The target was the chemotaxis protein CheX from Bacillaceae, possibly a single domain of it.

Target sequence: MTTDAQKRTEAVTYLLNGTLTSIQNVIPMNLNIQKPNDLKQDPIIKFGVLIGITGDIKGKLILSAQSSVFSSIGESMYGMKLEGEMLTSFSGELGNMIAGGISTINDSNDLETNITAPTIMEGNTTIKGYEKAIQLNVEVEDKGEIEVYLLLD

Starting antibody Fv, with heavy (HC) and light (LC) chains each numbered sequentially: VH: QVQLQQSGAELAKPGASVNLSCKASGYSITFYHMHWVKQRPGQGLEWIGYILPVLDDISYNQQFKDKATLTADKSSSTAYMQLSRLTYEDSSVYYCARNHLLSVIFESESYVWGTGTTVTVSS VL: DVLMTQIPLSLPVSLGDQASISCRSSQNLKKFQGYYLLEWYLQKPGQSPKLLIYKVSKRASGVPDRFSGSGSGTDFTLKISRVEAEDLGVYYCFQSNIRPFTFGSGTKLEIK

This is the structural model for those sequences.
Amino acid sequence: MTTDAQKRTEAVTYLLNGTLTSIQNVIPMNLNIQKPNDLKQDPIIKFGVLIGITGDIKGKLILSAQSSVFSSIGESMYGMKLEGEMLTSFSGELGNMIAGGISTINDSNDLETNITAPTIMEGNTTIKGYEKAIQLNVEVEDKGEIEVYLLLD
Amino acid sequence: QVQLQQSGAELAKPGASVNLSCKASGYSITFYHMHWVKQRPGQGLEWIGYILPVLDDISYNQQFKDKATLTADKSSSTAYMQLSRLTYEDSSVYYCARNHLLSVIFESESYVWGTGTTVTVSS
Amino acid sequence: DVLMTQIPLSLPVSLGDQASISCRSSQNLKKFQGYYLLEWYLQKPGQSPKLLIYKVSKRASGVPDRFSGSGSGTDFTLKISRVEAEDLGVYYCFQSNIRPFTFGSGTKLEIK
Repeated sequence: MTTDAQKRTEAVTYLLNGTLTSIQNVIPMNLNIQKPNDLKQDPIIKFGVLIGITGDIKGKLILSAQSSVFSSIGESMYGMKLEGEMLTSFSGELGNMIAGGISTINDSNDLETNITAPTIMEGNTTIKGYEKAIQLNVEVEDKGEIEVYLLLD
Repeated sequence: QVQLQQSGAELAKPGASVNLSCKASGYSITFYHMHWVKQRPGQGLEWIGYILPVLDDISYNQQFKDKATLTADKSSSTAYMQLSRLTYEDSSVYYCARNHLLSVIFESESYVWGTGTTVTVSS
Repeated sequence: DVLMTQIPLSLPVSLGDQASISCRSSQNLKKFQGYYLLEWYLQKPGQSPKLLIYKVSKRASGVPDRFSGSGSGTDFTLKISRVEAEDLGVYYCFQSNIRPFTFGSGTKLEIK
């Protein structure tokens, strides 16, 4: 017997565990996953990857960081510094790899939860219109942090 | 060190209600399941239910649904359990215990237990 | 409800003995995201339960390697390779895969 609140908790656990595991598998660097934080204000995204969530729960999964953090990840993977359009293209591909990893980690559930292809976000974008929010940070060696947001409608 | 400090012993009459508290030191309860567990004298452990504040998820063992009411105050990092319509069978030690929402990733944040609160129901 | 049956209820031992405690569920535990959420606790007189093993076989921080857990499905085992005096008390298994979450009946480890 599963309530709507219990279904939401299962979906959140699946998405966050899947996202963090996928980040660890995809990014070939030392990572330190930090505990979640309460949000003080609506997220402001300077550079990031947005993945939509549809189905039994709706919302957004956002990977946000300084563009230099994405550049450092790209350099680790490809051996050269990425800028401009190349950085944007790489960041989209990184989002695709992480989203794909989430989809393959699904074990079983009573839920239908789907994720969309990633969208790149640039500029100081404030995200509004969510009911619940969970944020955690992933430190990428000494290069900076990826802020992981799960925003639920 | 993570600590769960529970409220002091309660002496109550049959038919009364009591309120038990479980205060977290050194962290926010927002991202934790806070479980409550009953242990009658010389007996085993019974799961009462949990509250998960970040998602407003409250789950009860059906045996306790009309007995226990679980709440939490995020600002004070305190979970509460009210026991109502007390009977002699409610005389027990009551524990709180917490488990992180993301315990798969944060294994060191697995279950931590409170000190226990003894409730004695006596005429 | 999932009944967690522990065998034996009382386990007299001499210090240095190997001890084995069984925990059997009344139904197959459905994995939660690939894991059995099956734990073992030790409770000493007048104390709160202390976590020993989680996810069937993983030792909690600070737990000696003489403690090991195993099992799947309905059958789970806690082993103590060499019992020491600080190991005496009541052992409980706990499942949180299927609501309501349930504890085993307990096994008292005591000196012969």

All structures and binding outcomes here came from prediction, and none was measured.

The first mutant, HC S59→G, was predicted to bind less strongly than the starting design. The CDR-H2 serine had hydrogen-bonded to helical target Q6, which glycine only grazed. Other contacts formed and broke, but losing the hydroxyl plausibly contributed.

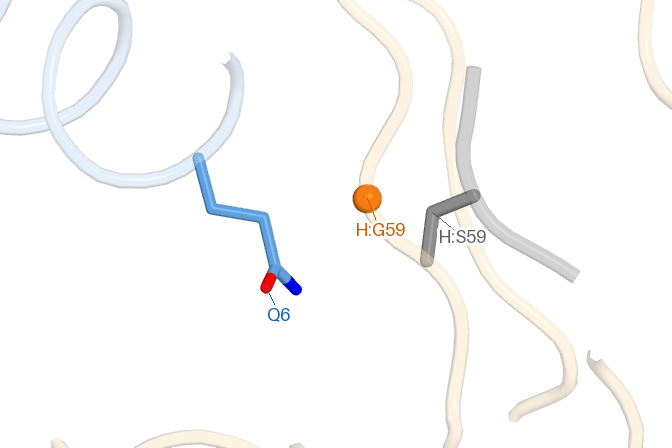
HC S59→G beside target Q6, with the old side chain gray, the new one orange and target residues blue. Here and below, any dashes link polar atoms that lie close in one sampled model; the text counts only contacts that most of the models share.

With HC D57→Y, the modelled grip was looser than that of the starting design. The CDR-H2 aspartate had rested against target A5 and hydrogen-bonded to T9. Tyrosine lay across A5, Q6 and T9 without that bond, and the hydrogen bonds from HC L55 and HC S59 also disappeared. Its bulk apparently disturbed the surrounding polar contacts.

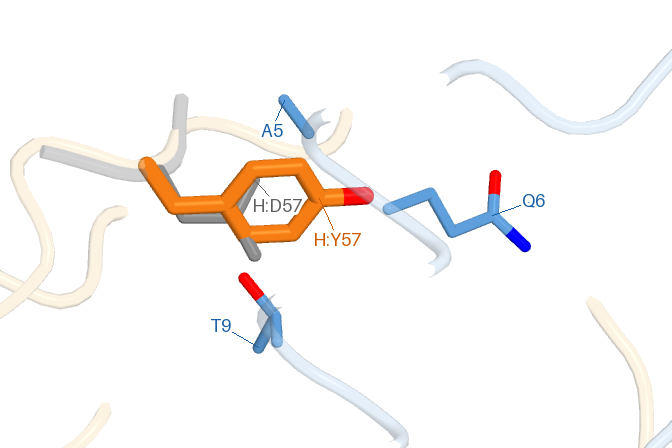
HC D57→Y with target A5, Q6 and T9.

HC L55→M/S59→R/I105→P was expected to associate far less readily than the starting design. HC L55 had covered target T9 and V12 and made a backbone hydrogen bond to R8, HC S59 had bonded to Q6, and HC I105 in CDR-H3 had met hydrophobic L20 and I33. The mutant could not be placed reliably, and no single edit could be blamed.

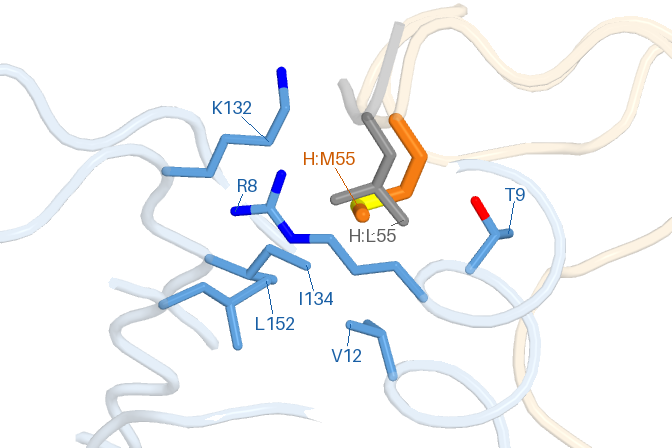
HC L55→M with target R8, T9, V12, K132, I134 and L152.

HC T30→D was classed as preserving predicted affinity, and the starting design was retained. The CDR-H1 threonine had only brushed target D38. Aspartate brought a like charge near that loop residue, but any repulsion seemed to matter little at this peripheral position.

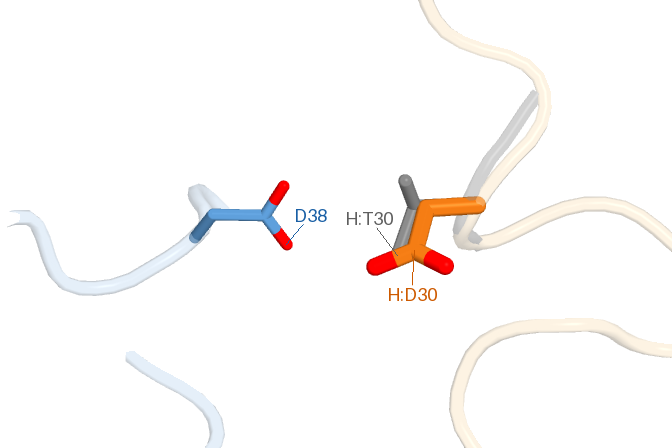
HC T30→D beside target D38.

Under HC S28→D, the computed interface became stronger, and this mutant became the best design so far. Neither residue at this CDR-H1 position held a lasting contact with the target. Nearby HC Y32 gained a hydrogen bond to target K35, so the benefit may have been indirect.

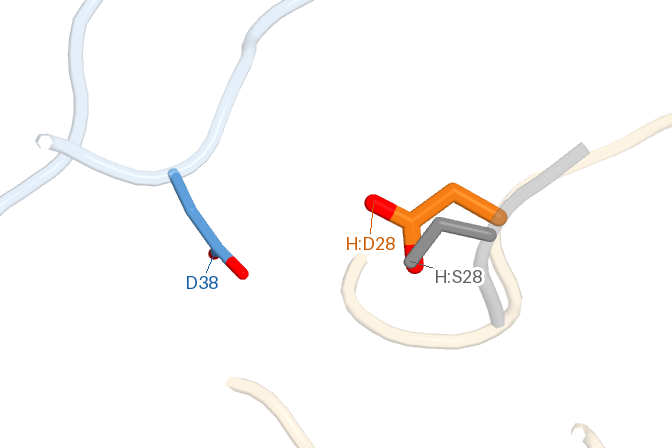
HC S28→D with target D38.

For HC L101→P, predicted affinity sank far below that of the best design so far. The CDR-H3 leucine had only skimmed target T9, V12 and T13, yet the proline mutant had no dependable binding mode. Proline restricts the backbone and lacks an amide hydrogen, so it may have distorted the loop.

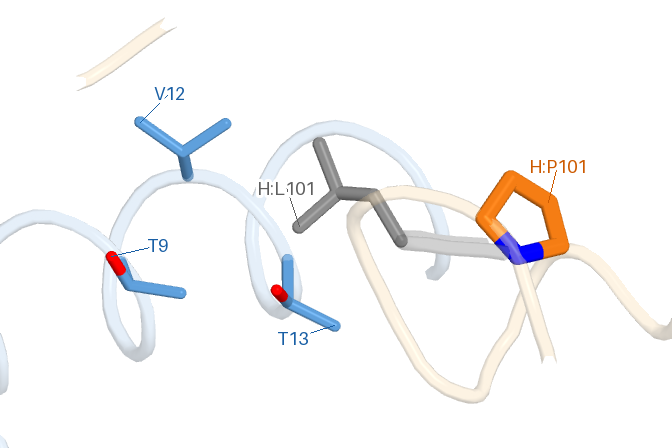
HC L101→P laid onto the earlier design's pose, with target T9, V12 and T13.

HC V104→I/LC K31→P/LC Q33→L was predicted to bind more strongly than the best design so far, and all three edits were carried forward. In CDR-H3, the larger HC I104 settled against target N17, which valine had scarcely reached. In CDR-L1, LC position 31 stayed clear of the target. LC Q33 had contacted target Y14 and hydrogen-bonded to N17, whereas leucine lay against N17 and G18.

Elsewhere, HC D57 gained a salt bridge to target R8 and HC Y50 reached T9, while the bonds from HC Y32 to K35 and HC D56 to K132 were lost. Closer nonpolar packing on the helix may have helped, although this mutant could not separate the edits.

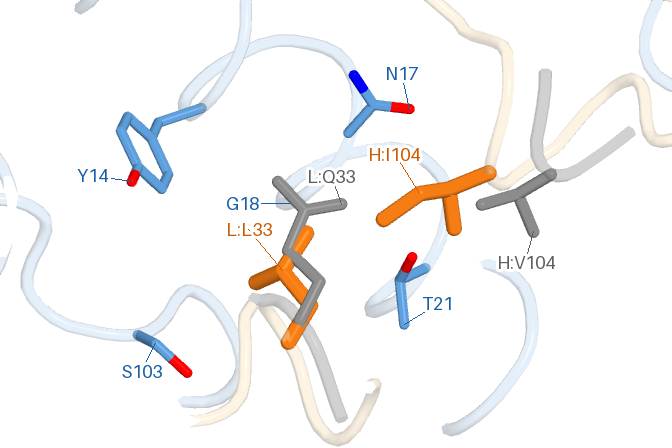
LC Q33→L and HC V104→I with target Y14, N17, G18, T21 and S103, the old binder laid onto the new pose.

HC V54→L gave a looser predicted grip than the best design so far. Both side chains at this CDR-H2 position rested on I134 in a target strand, while HC L101 lost its contact with target T13. Leucine branches farther from the backbone than valine, and that shape may have fitted less well.

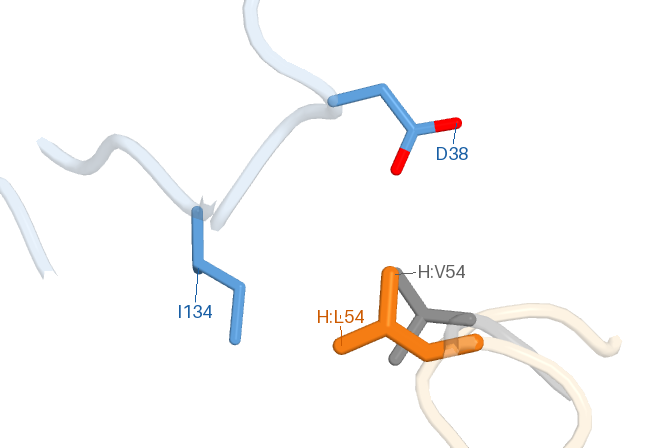
HC V54→L with target D38 and I134.

HC V54→I was expected to associate about as readily as the best design so far, and valine was kept. Isoleucine maintained the contact with target I134. Since it shares valine's β-branching and leucine's size, shape appeared to matter more here than volume.

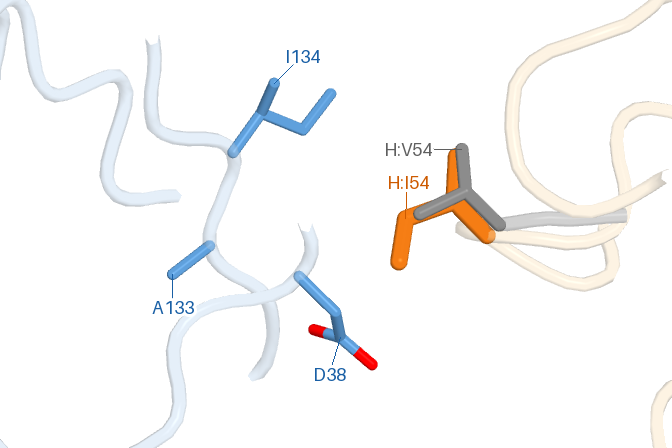
HC V54→I with target D38, A133 and I134.

HC S59→Y/HC I104→T/LC L33→F sharply lowered predicted affinity relative to the best design so far. HC S59, by then hydrogen-bonded to target E10, gave way to a tyrosine lying against Q6. HC T104 replaced packing on target N17 with a hydrogen bond. LC F33 retained leucine's contacts with N17 and G18 and added target Y14 and I105. Broader contact thus did not ensure a better fit, but the responsible edit remained unknown.

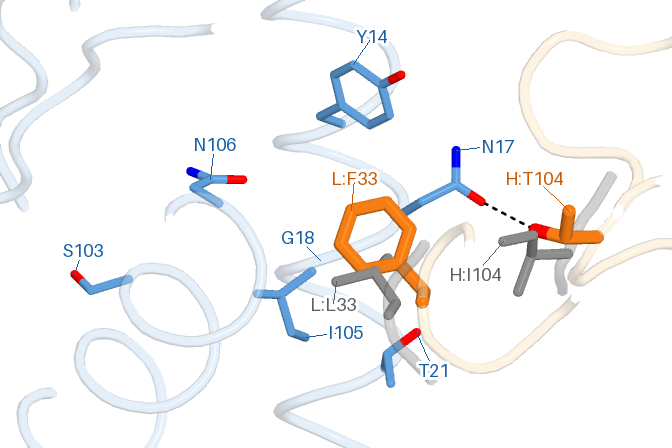
LC L33→F and HC I104→T with target Y14, N17, G18, T21, S103, I105 and N106.

Under HC D57→P, the modelled interface became much weaker than in the best design so far. Aspartate had contacted target A5 and T9 and formed a salt bridge with R8, whereas the mutant found no convincing orientation. Proline removed the charge and may have strained CDR-H2. Together with the tyrosine result, this suggested a preference for a small, acidic side chain.

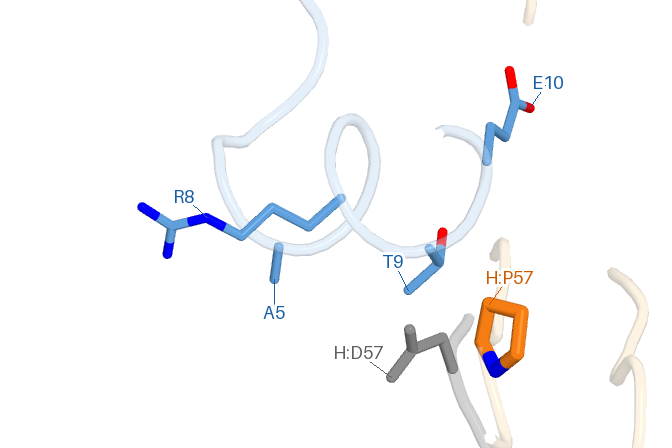
HC D57→P with target A5, R8, T9 and E10.

For HC F31→M/HC D57→Q/LC L33→Q, computed affinity fell well below that of the best design so far. The edits removed the CDR-H1 aromatic ring spanning target P36, N37, D38 and I134, the charge paired with R8, and the leucine against N17 and G18. The resulting complex was too uncertain to assign contacts or apportion the loss.

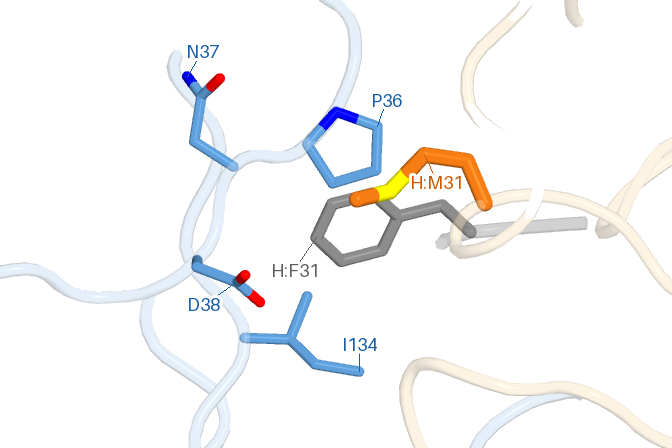
HC F31→M laid onto the earlier design's pose, with target P36, N37, D38 and I134.

HC L102→W was predicted to bind far less strongly than the best design so far. The CDR-H3 leucine had nestled among target L16, N17, L20 and P36. Tryptophan kept L16 and P36 and reached I134, but left N17 and L20. CDR-H2 contacts also shifted, with the salt bridge to target R8 lost and that to K132 restored. The indole was probably too large for this hydrophobic site.

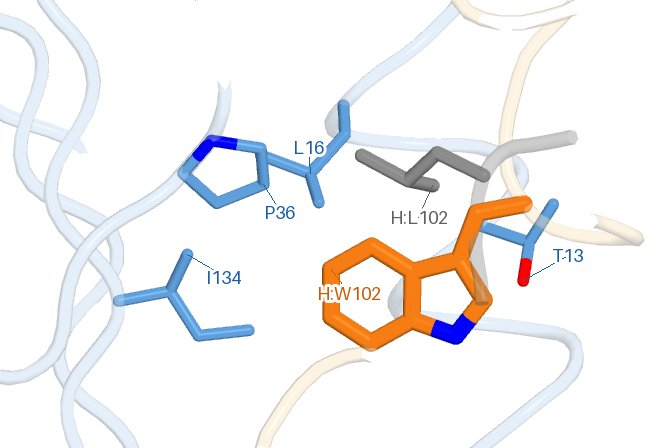
HC L102→W with target T13, L16, P36 and I134, the old binder laid onto the new pose.

With HC Y50→W/HC L102→Q/LC R99→K, the predicted grip was much looser than that of the best design so far. HC Y50 in CDR-H2 had leaned on target T9, HC L102 had occupied the site by L16 and L20, and LC R99 in CDR-L3 had formed a salt bridge with E10. No trustworthy arrangement emerged for the mutant. Polar glutamine in a hydrophobic site was one plausible cause, but it was not tested alone.

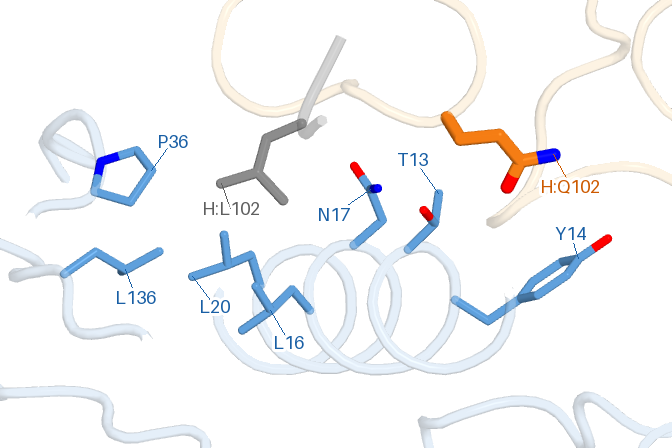
HC L102→Q laid onto the earlier design's pose, with target T13, Y14, L16, N17, L20, P36 and L136.

HC H33→F was expected to associate more readily than the best design so far, and it was carried forward. The CDR-H1 histidine had contacted and hydrogen-bonded to target T13, whereas phenylalanine rested on T9, one helical turn away. HC D57 traded packing on T9 for a hydrogen bond, HC I104 gained a backbone hydrogen bond to N17, and LC R99 reached Q6. The nonpolar ring may have seated the surrounding loops better on the helix.

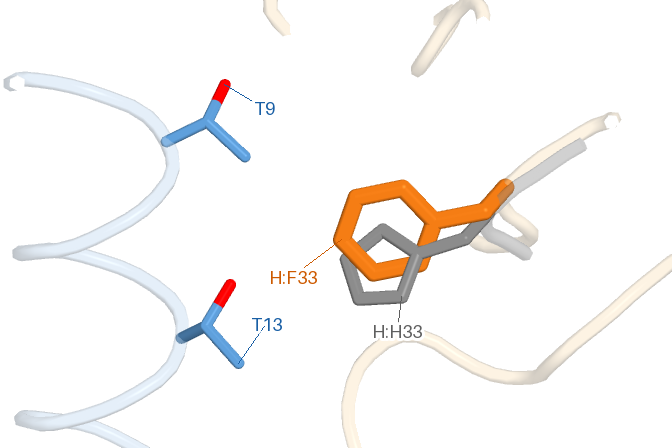
HC H33→F with target T9 and T13.

The reversion LC L33→Q greatly lowered predicted affinity relative to the best design so far. Leucine had covered target Y14, N17 and G18. Glutamine contacted target Y14 and I105 and hydrogen-bonded to the Y14 backbone, but left N17 and G18. HC L101 and HC L102 also lost their hold on N17, and HC L101 on V12. This isolated the value of leucine in this background, where it probably helped to keep CDR-H3 in place.

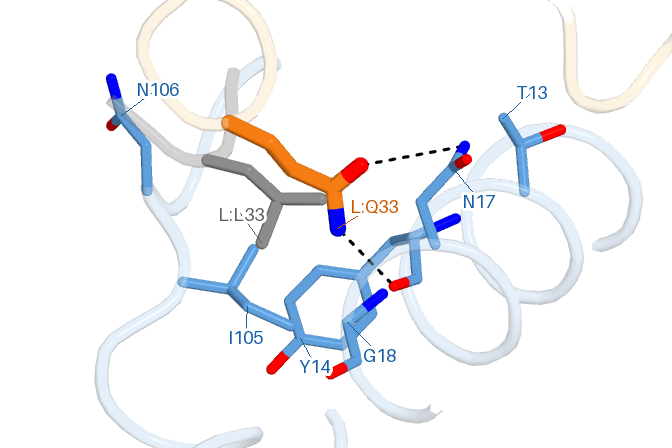
LC L33→Q with target T13, Y14, N17, G18, I105 and N106.

The best design overall carried HC S28→D/H33→F/V104→I and LC K31→P/Q33→L. It was predicted to bind far more strongly than the starting design, and its interface was modelled with confidence.

Final sequence: VH: QVQLQQSGAELAKPGASVNLSCKASGYDITFYFMHWVKQRPGQGLEWIGYILPVLDDISYNQQFKDKATLTADKSSSTAYMQLSRLTYEDSSVYYCARNHLLSIIFESESYVWGTGTTVTVSS VL: DVLMTQIPLSLPVSLGDQASISCRSSQNLKPFLGYYLLEWYLQKPGQSPKLLIYKVSKRASGVPDRFSGSGSGTDFTLKISRVEAEDLGVYYCFQSNIRPFTFGSGTKLEIK

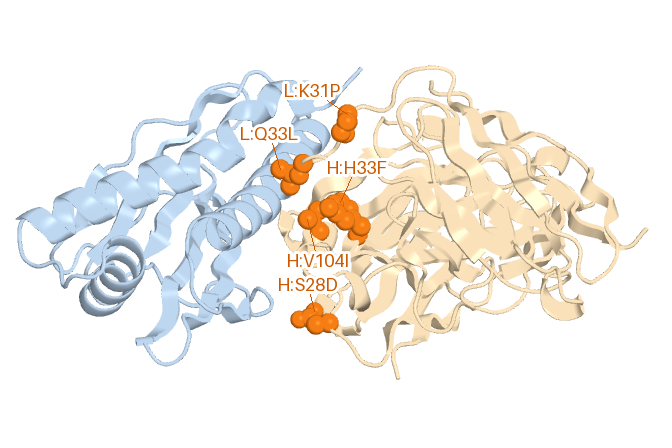
The whole final complex, with the target pale blue, the binder pale orange and side chains that differ from the start as orange spheres.

Overall, the predictions favored closely fitted nonpolar side chains along the target's N-terminal helix: phenylalanine at HC 33 against T9, leucine at LC 33 over Y14, N17 and G18, and leucine at HC 101 and HC 102 along the stretch from V12 to L20. A β-branched residue at HC 54 suited target I134. HC F31, L55, I104, I105 and F106 completed the packing on the helix and adjoining strands and loop, although their individual contributions were not isolated.

Around this core, the predictions favored small polar residues, with HC D57 at target R8 and T9 and HC S59 near Q6 and E10. The final model also paired HC D56 with target K132, HC E109 with K35, LC K30 with D110 and LC R99 with E10. The predictions argued against proline at HC 57 or 101, bulky aromatics at HC 57 or 102, glycine at HC 59, leucine at HC 54 and glutamine at LC 33.